# Walking a nanobody across an HMA domain: which side chains suit the surface

The target is an HMA domain-containing protein from Magnetovibrionaceae. The surface the binder covers centres on a helix, where Ile22 and Met26 offer greasy contacts beside the small, polar Ser19 and Ser23 and the acidic Glu27. Next to it runs a loop, Asp29 to Val32, whose exposed backbone can accept or donate hydrogen bonds. Strand residues Leu33, Ala34 and His35 continue the patch, and at its far edge Ile2 lies near the oppositely charged Asp4 and Lys47.

The binder is a nanobody, a single antibody domain that usually grips its target through three variable loops, CDR1, CDR2 and CDR3. Residues are counted straight along each chain shown, not by an antibody scheme. All structures and outcomes here come from a structure prediction model, not from measurements, and may not reflect real binding.

Target sequence: MISDILVLFSAPQSELDMSRAISRLMEIDTSVLAHRKEGSERLLLVKFSPQTVSPNAILQALRGVGFTVSIAGG

Starting nanobody sequence: QVQLQESGGGLVQPGGSLRLSCAASGFTFSIEVYRWYRQAPGEEREFVAFIYWPIGLINYADSVKGRFTISRDNGKNTLYLQMNSLKPEDTAVYFCVAHADFSNPSWGQGTQVTVSS

Predicted structure:
Amino acid sequence: MISDILVLFSAPQSELDMSRAISRLMEIDTSVLAHRKEGSERLLLVKFSPQTVSPNAILQALRGVGFTVSIAGG
Amino acid sequence: QVQLQESGGGLVQPGGSLRLSCAASGFTFSIEVYRWYRQAPGEEREFVAFIYWPIGLINYADSVKGRFTISRDNGKNTLYLQMNSLKPEDTAVYFCVAHADFSNPSWGQGTQVTVSS
């Protein structure tokens, strides 16, 4: 089973910072795929298996490397 | 419905090199990310590297950074892991993992790498 969340950054992120965020998420679990929502500077679509990783773990992984993030309602 | 077959493992002395290959077949058209993982006896599986080509993103575990290189061929159905400056700590079964959008990851059967003096 695959779920998704939309991660909102508090400020626009550069291409490099967004790539750094994606890299961090791709490392926490094999089920994670993350990519920019339609080229957005603030939104990241994250797909994952809820049986192995939680939305809170996703947020905490990004916060641990310095990003300010929340889950967007869409 | 993606099948992955690793090859290129073997016995090598410390400081040596190996090149692992991962051939993908089946419904490969939507694969976006390949990962390499490894597992030593009695250990949990450990992340090694990934390549996420929609945006050209590559990264490595700290323990292999500078020594290992992930790549794929122009046909996009073969993934490689070039392993240089091998250490006994790199001894493990190496797994190729492929992930398409909205699907669970597919795992290969693994190829053994043994680094011993």

The starting design was the first running best. The model gave it no placement on the target that could be trusted, so comparisons with it rest on side-chain chemistry rather than on known contacts.

## Ser103Gly

This change in CDR3 was predicted to be neutral, and the starting design stayed the running best. Glycine removes serine's small hydroxymethyl group and makes the backbone more flexible. Neither version had a reliable pose, so the contacts cannot say why the loss made no difference.

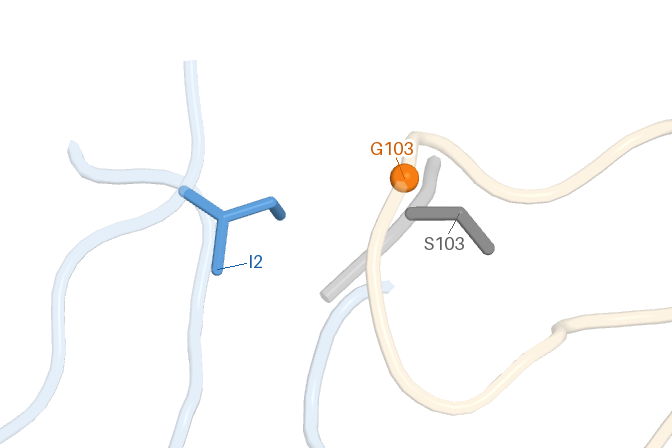
Ser103Gly in CDR3, with the old side chain in gray, the new residue in orange and target residue Ile2 in blue. Here and below, any dashes link polar atoms that lie close in one sampled model; only those that persist from model to model count as bonds in the text.

## Leu57Gln and Phe102Val

With Leu57Gln in CDR2 and Phe102Val in CDR3, predicted binding was reduced, and the pair was dropped. Glutamine swaps a greasy side chain for a polar one, while valine is smaller than phenylalanine and has no aromatic ring. Lost hydrophobic surface may be the reason, but no dependable contacts were available and the two effects cannot be separated.

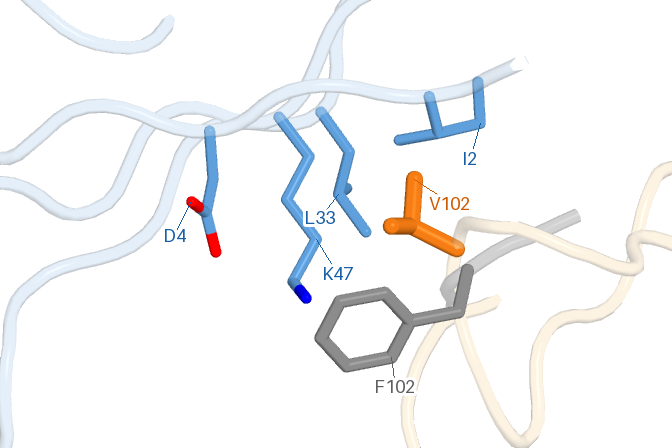
Phe102Val, shown with target residues Ile2, Asp4, Leu33 and Lys47.

## Val33Asn and Pro105Met

Val33Asn in CDR1 and Pro105Met in CDR3 were together predicted to be deleterious, so the starting design remained in place. Asparagine is about valine's size but polar; methionine replaces a rigid ring with a longer, flexible chain. Either could have hurt, and without a trusted pose the model did not show which.

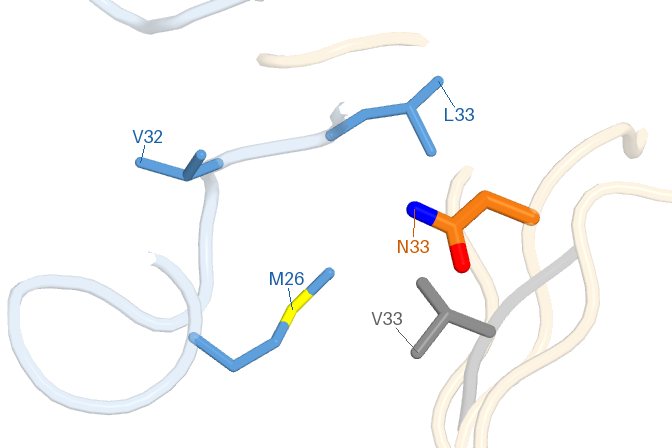
Val33Asn, shown with target residues Met26, Val32 and Leu33.

## Phe50Asp and Leu57Met

Both changes fell in CDR2, and the design carrying them was predicted to bind worse than the running best, which did not change. Phe50Asp is the more drastic on paper, replacing a large aromatic ring with a negative charge; Leu57Met stays hydrophobic. That makes the aspartate a natural suspect, though only as an inference, since the changes were not tested apart.

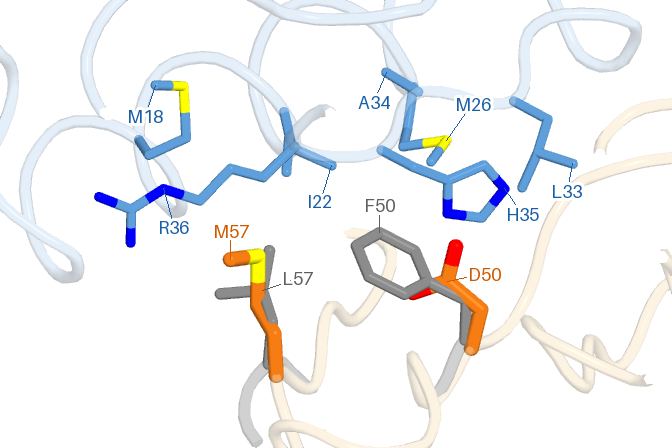
Phe50Asp and Leu57Met, with the old binder laid onto the new pose, near target residues Ile22, Met26, Leu33 and His35.

## Val33Ile and Leu57Lys

Val33Ile in CDR1, paired with Leu57Lys in CDR2, was predicted to be damaging, and the design was set aside. Isoleucine adds just one carbon to valine, whereas lysine puts a positive charge where leucine was greasy. The charge may have cost more, but again there were no firm contacts to test that idea.

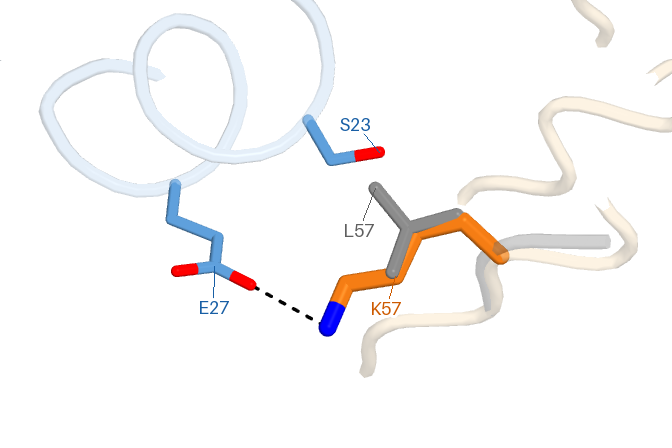
Leu57Lys, with the old binder laid onto the new pose, near target residues Ser23 and Glu27.

## Val33Pro and Phe102Asp

The modelled interaction got weaker with Val33Pro in CDR1 and Phe102Asp in CDR3, so neither was kept. Proline restricts the backbone and cannot donate a backbone hydrogen bond; aspartate gives up an aromatic, hydrophobic side chain for a charged one. Each is a plausible cause, and the contacts favored neither.

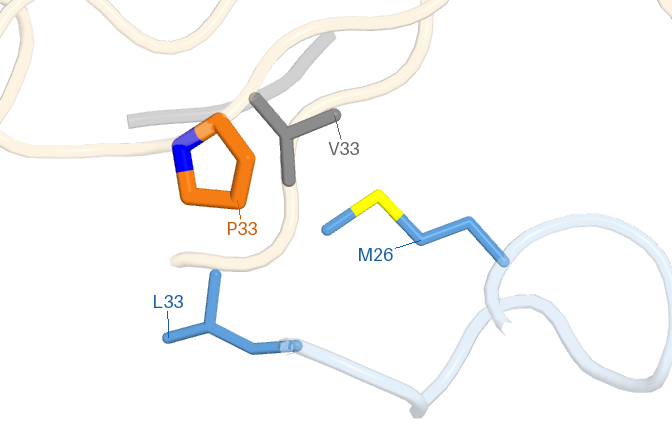
Val33Pro, shown with target residues Met26 and Leu33.

## Val33Leu and His99Trp

Val33Leu in CDR1 and His99Trp in CDR3 reduced predicted binding, leaving the starting design as the running best. Both new side chains are larger than the old ones. Crowding is therefore one possible explanation, but the absence of a reliable pose left it untested.

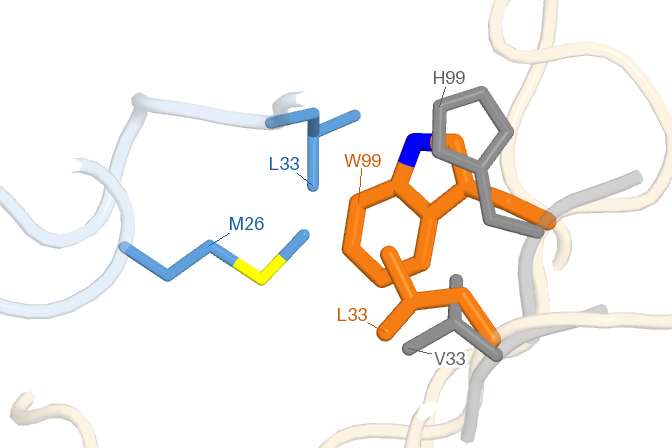
Val33Leu and His99Trp, with the old binder laid onto the new pose, near target residues Met26 and Leu33.

## His99Gln and Phe102Trp

This pair of CDR3 changes was predicted to be strongly advantageous, and the design became the new running best. It also had a pose that could be examined. The Gln99 side chain hydrogen-bonded to the backbone of the target's Ser31 and lay against Ser31 and Leu33. Trp102 rested on Ile2, Asp4 and Lys47. A polar side chain facing an exposed backbone and a broad aromatic ring beside Ile2 both make chemical sense, but the gain belongs to the pair.

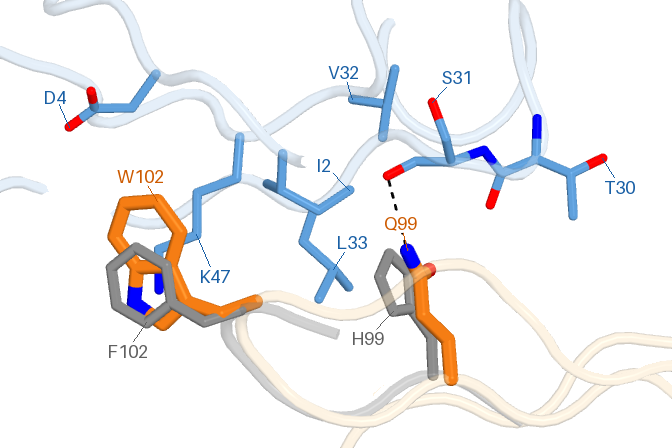
His99Gln and Phe102Trp, shown with target residues Ile2, Asp4, Ser31, Leu33 and Lys47.

## Tyr52Ile and Val97Gly

Changing Tyr52 in CDR2 to isoleucine and Val97 in CDR3 to glycine was predicted to be severely damaging, so the running best held. Before the change, Tyr52 lay against Ile22, Met26 and Leu33, and its side chain hydrogen-bonded to the backbone of Ala34. Val97 had only a marginal contact with Thr30. The variant lost its trusted pose altogether. Losing the aromatic ring at position 52 is the likelier cause, though Val97Gly was never tried alone.

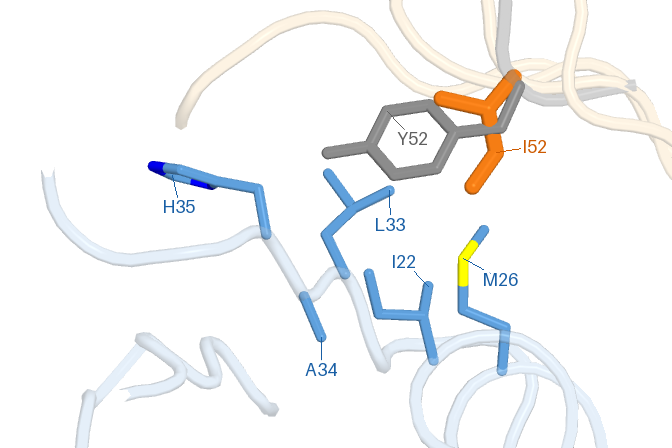
Tyr52Ile, with the variant laid onto the earlier design's pose, near target residues Ile22, Met26, Leu33 and Ala34.

## Val33Ala and Asn104Leu

Val33Ala in CDR1 and Asn104Leu in CDR3 were together predicted to be beneficial, and this design took over as the running best. Val33 had packed against Met26 and Leu33, contacts that Ala33 kept only faintly. Asn104 had made weak contacts with Met1, Ile2, Ser31 and Ser49; Leu104 settled firmly against Ile2, a match of two greasy side chains that may account for some of the gain. The binder's Arg35 also acquired a hydrogen bond to the backbone of Met26. Which change mattered more is unknown.

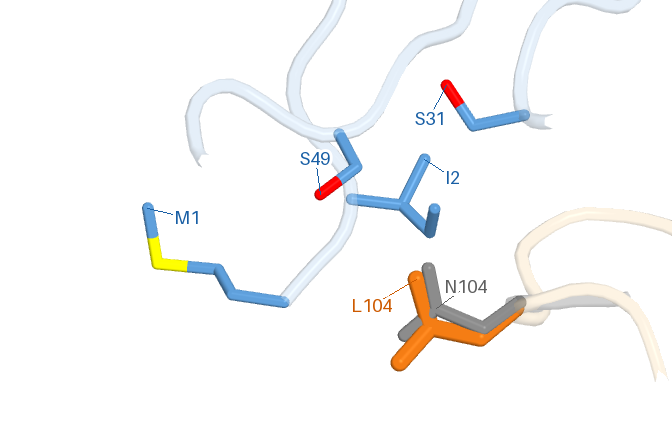
Asn104Leu, shown with target residues Met1, Ile2, Ser31 and Ser49.

## Arg35Lys and Pro105Leu

The modelled interaction became much weaker with Arg35Lys in CDR1 and Pro105Leu in CDR3, and the running best was unchanged. Arg35 had hydrogen-bonded through its side chain to the backbone of Met26, Thr30 and Val32, while Pro105 had sat against Thr30 and Ser31. No reliable pose survived. Lysine keeps the positive charge but has fewer hydrogen-bonding groups than arginine, which may have contributed; the proline change may have too.

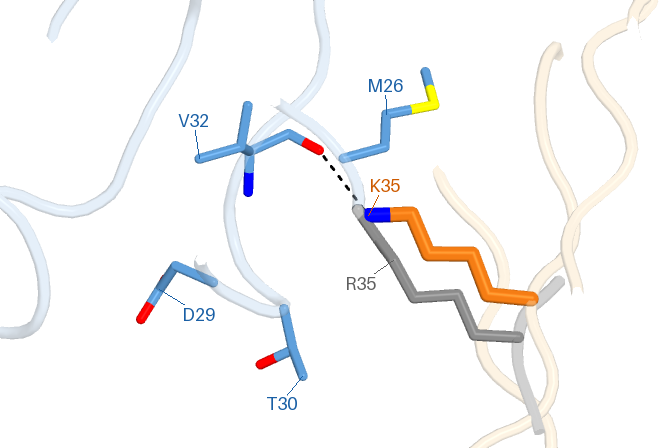
Arg35Lys, shown with target residues Met26, Asp29, Thr30 and Val32.

## Trp102Tyr and Pro105Leu

Trp102Tyr, joined by Pro105Leu in the same CDR3 loop, was predicted to be highly deleterious, and neither change went forward. Trp102 had covered Ile2, Asp4 and Lys47, and Pro105 had touched Thr30 and Ser31; the new design had no dependable contacts. Tyrosine is aromatic but smaller than tryptophan, so lost surface is a reasonable inference, with Pro105Leu an equally open suspect.

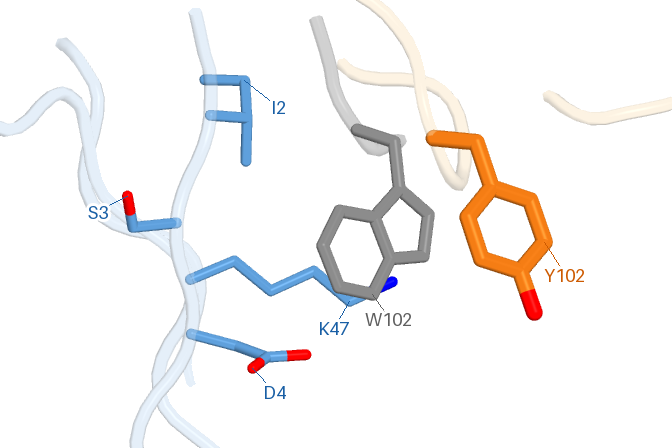
Trp102Tyr, shown with target residues Ile2, Ser3, Asp4 and Lys47.

## Arg35Lys and Gln99Tyr

Arg35Lys in CDR1 and Gln99Tyr in CDR3 made the design far worse in prediction, so the running best stayed. This time the pose could be read. Lys35 kept hydrogen bonds to the backbone of Met26 and Val32 but lost the one to Thr30. Tyr99 bonded to the backbone of Thr30 instead of Ser31 and still packed on Leu33. Elsewhere, Glu32 formed a salt bridge with the target's Lys47 and Tyr52 reached His35, while contacts from Tyr37, Ile55 and Asn59 disappeared. The new contacts evidently did not compensate, perhaps because lysine offers fewer hydrogen bonds.

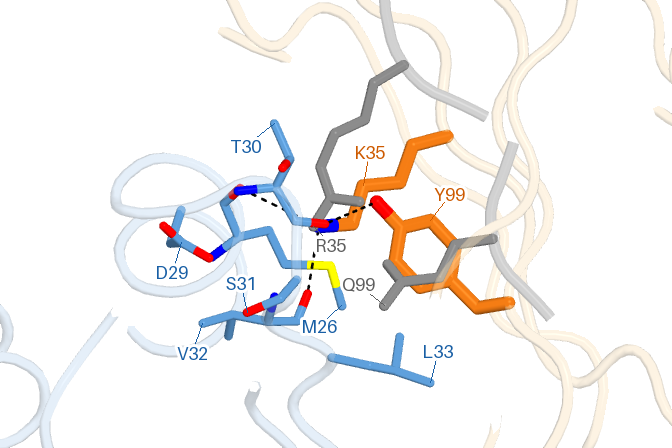
Arg35Lys and Gln99Tyr, shown with target residues Met26, Thr30, Ser31, Val32 and Leu33.

## Ile55Leu

This single CDR2 change was predicted to be tolerated, with no gain to justify replacing the running best. Ile55 had packed on Ile22; Leu55 did the same and added His35, while Leu57 gained a contact with Ser19. Isoleucine and leucine have the same size and similar greasiness, which fits the neutral result.

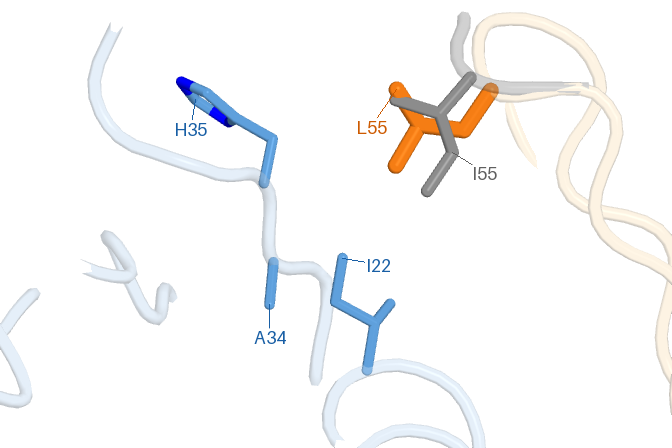
Ile55Leu, shown with target residues Ile22, Ala34 and His35.

## Tyr52Phe and Ser103Tyr

With Tyr52Phe in CDR2 and Ser103Tyr in CDR3, predicted binding was essentially unchanged, and the running best was retained. Phe52 lost the hydrogen bond to the backbone of Ala34, as it must without a hydroxyl, but still packed on Ile22, Met26 and Leu33 and now reached His35. Position 103 stayed at the margin, just grazing Ile2. Retaining the ring may have softened the loss, as may new contacts from Glu32 to His35 and Asp101 to Lys47.

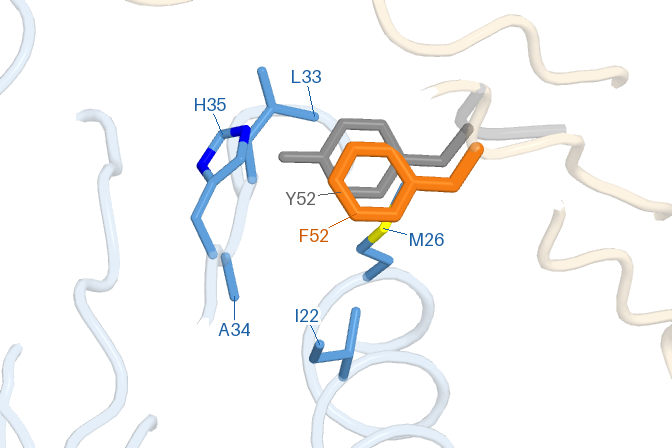
Tyr52Phe, shown with target residues Ile22, Met26, Leu33, Ala34 and His35.

## Tyr52Phe and Leu57Phe

These two CDR2 changes were predicted to be sharply damaging, and the design was not carried forward. Phe52 again lost its hydrogen bond to Ala34 yet packed on Ile22, Met26, Ala34 and His35. Leu57 had rested on Ile22; the bulkier Phe57 moved to Ser19 and Ser23, trading a greasy partner for polar ones. Since Tyr52Phe had been tolerated alongside Ser103Tyr, suspicion falls on Leu57Phe, without proof.

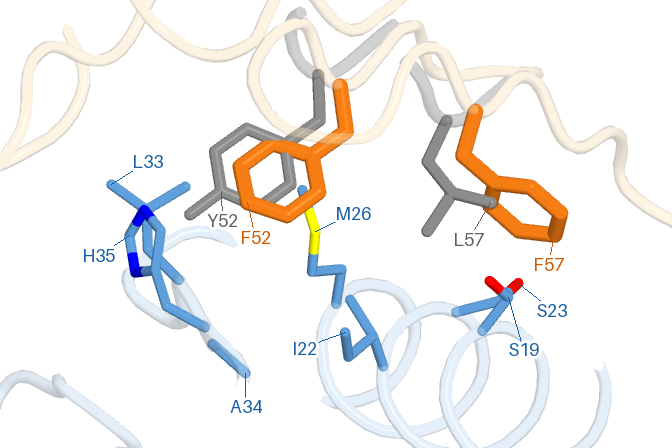
Tyr52Phe and Leu57Phe, shown with target residues Ser19, Ile22, Ser23, Met26 and His35.

## Ser103Ala and Pro105Lys

In CDR3, Ser103Ala and Pro105Lys together were predicted to bind far worse, so the running best survived. Ser103 had made only slight contact with Ile2, whereas Pro105 had packed on Thr30 and Ser31; the variant had no trustworthy pose. Position 103 had accepted other residues, so replacing compact proline with a long, charged lysine is the likelier problem.

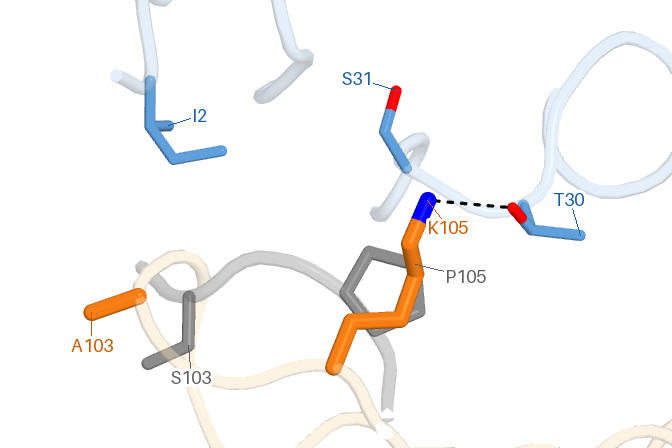
Ser103Ala and Pro105Lys, shown with target residues Ile2, Thr30 and Ser31.

## Trp53Ile

This lone CDR2 change was predicted to be advantageous, and it was carried into the running best. The contacts do not explain why: neither Trp53 nor Ile53 held a steady contact with the target, and Tyr52 lost its packing on Leu33 while Ile55 lost Ile22. Less exposed aromatic surface is one possibility, but only a guess.

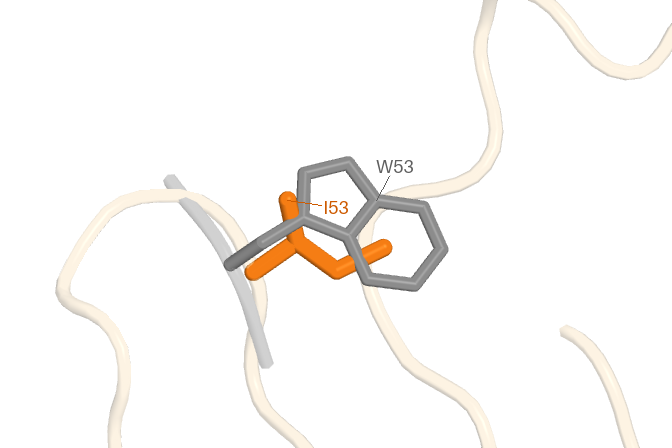
Trp53Ile in CDR2, where no target residue lies close enough to be drawn.

## The overall best design

The design carrying Trp53Ile finished as the best overall. It combined His99Gln, Phe102Trp, Val33Ala, Asn104Leu and Trp53Ile, and was predicted to bind far better than the start, with a confident modelled interface.

Final nanobody sequence: QVQLQESGGGLVQPGGSLRLSCAASGFTFSIEAYRWYRQAPGEEREFVAFIYIPIGLINYADSVKGRFTISRDNGKNTLYLQMNSLKPEDTAVYFCVAQADWSLPSWGQGTQVTVSS

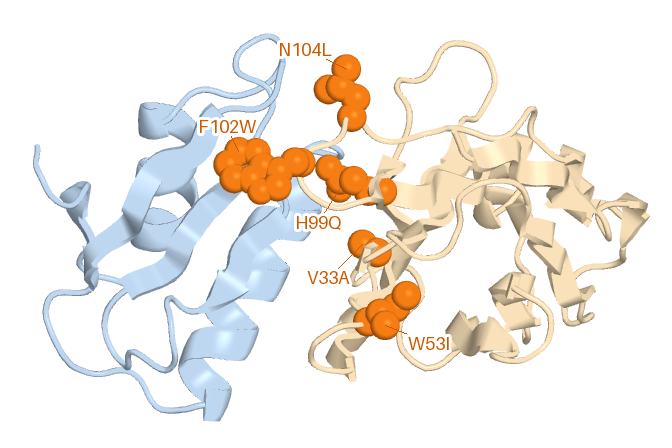
The whole final complex, with the target in pale blue, the binder in pale orange and the side chains that differ from the start as orange spheres.

## What this target wants from a binder

The predictions favor a greasy, largely aromatic CDR2 against the target's helix. Position 52 needs an aromatic ring over Ile22 and Met26; tyrosine's hydrogen bond to Ala34 seems helpful but dispensable. Leucine suits position 57, where glutamine, methionine, lysine and phenylalanine all appeared in weaker designs, though always with a partner change. Phe50 packs on Ser23 and Met26, and an acid there is best avoided.

Along the 29 to 32 loop, they favor side chains that hydrogen-bond to the backbone: Arg35 to Met26, Thr30 and Val32, and Gln99 to Ser31. Lysine at 35 featured in two much weaker designs. Pro105 should probably stay, since methionine, leucine and lysine all coincided with losses, again never alone.

At the far edge, a large aromatic at 102 suits Ile2, Asp4 and Lys47, a leucine at 104 adds greasy contact with Ile2, and Asp101 can pair its charge with Lys47. At position 33, small alanine came with a gain, while asparagine, isoleucine, proline and leucine came with losses, all in pairs. Positions 55 and 103 look forgiving. Position 53 shows that a residue can matter in prediction without touching the target.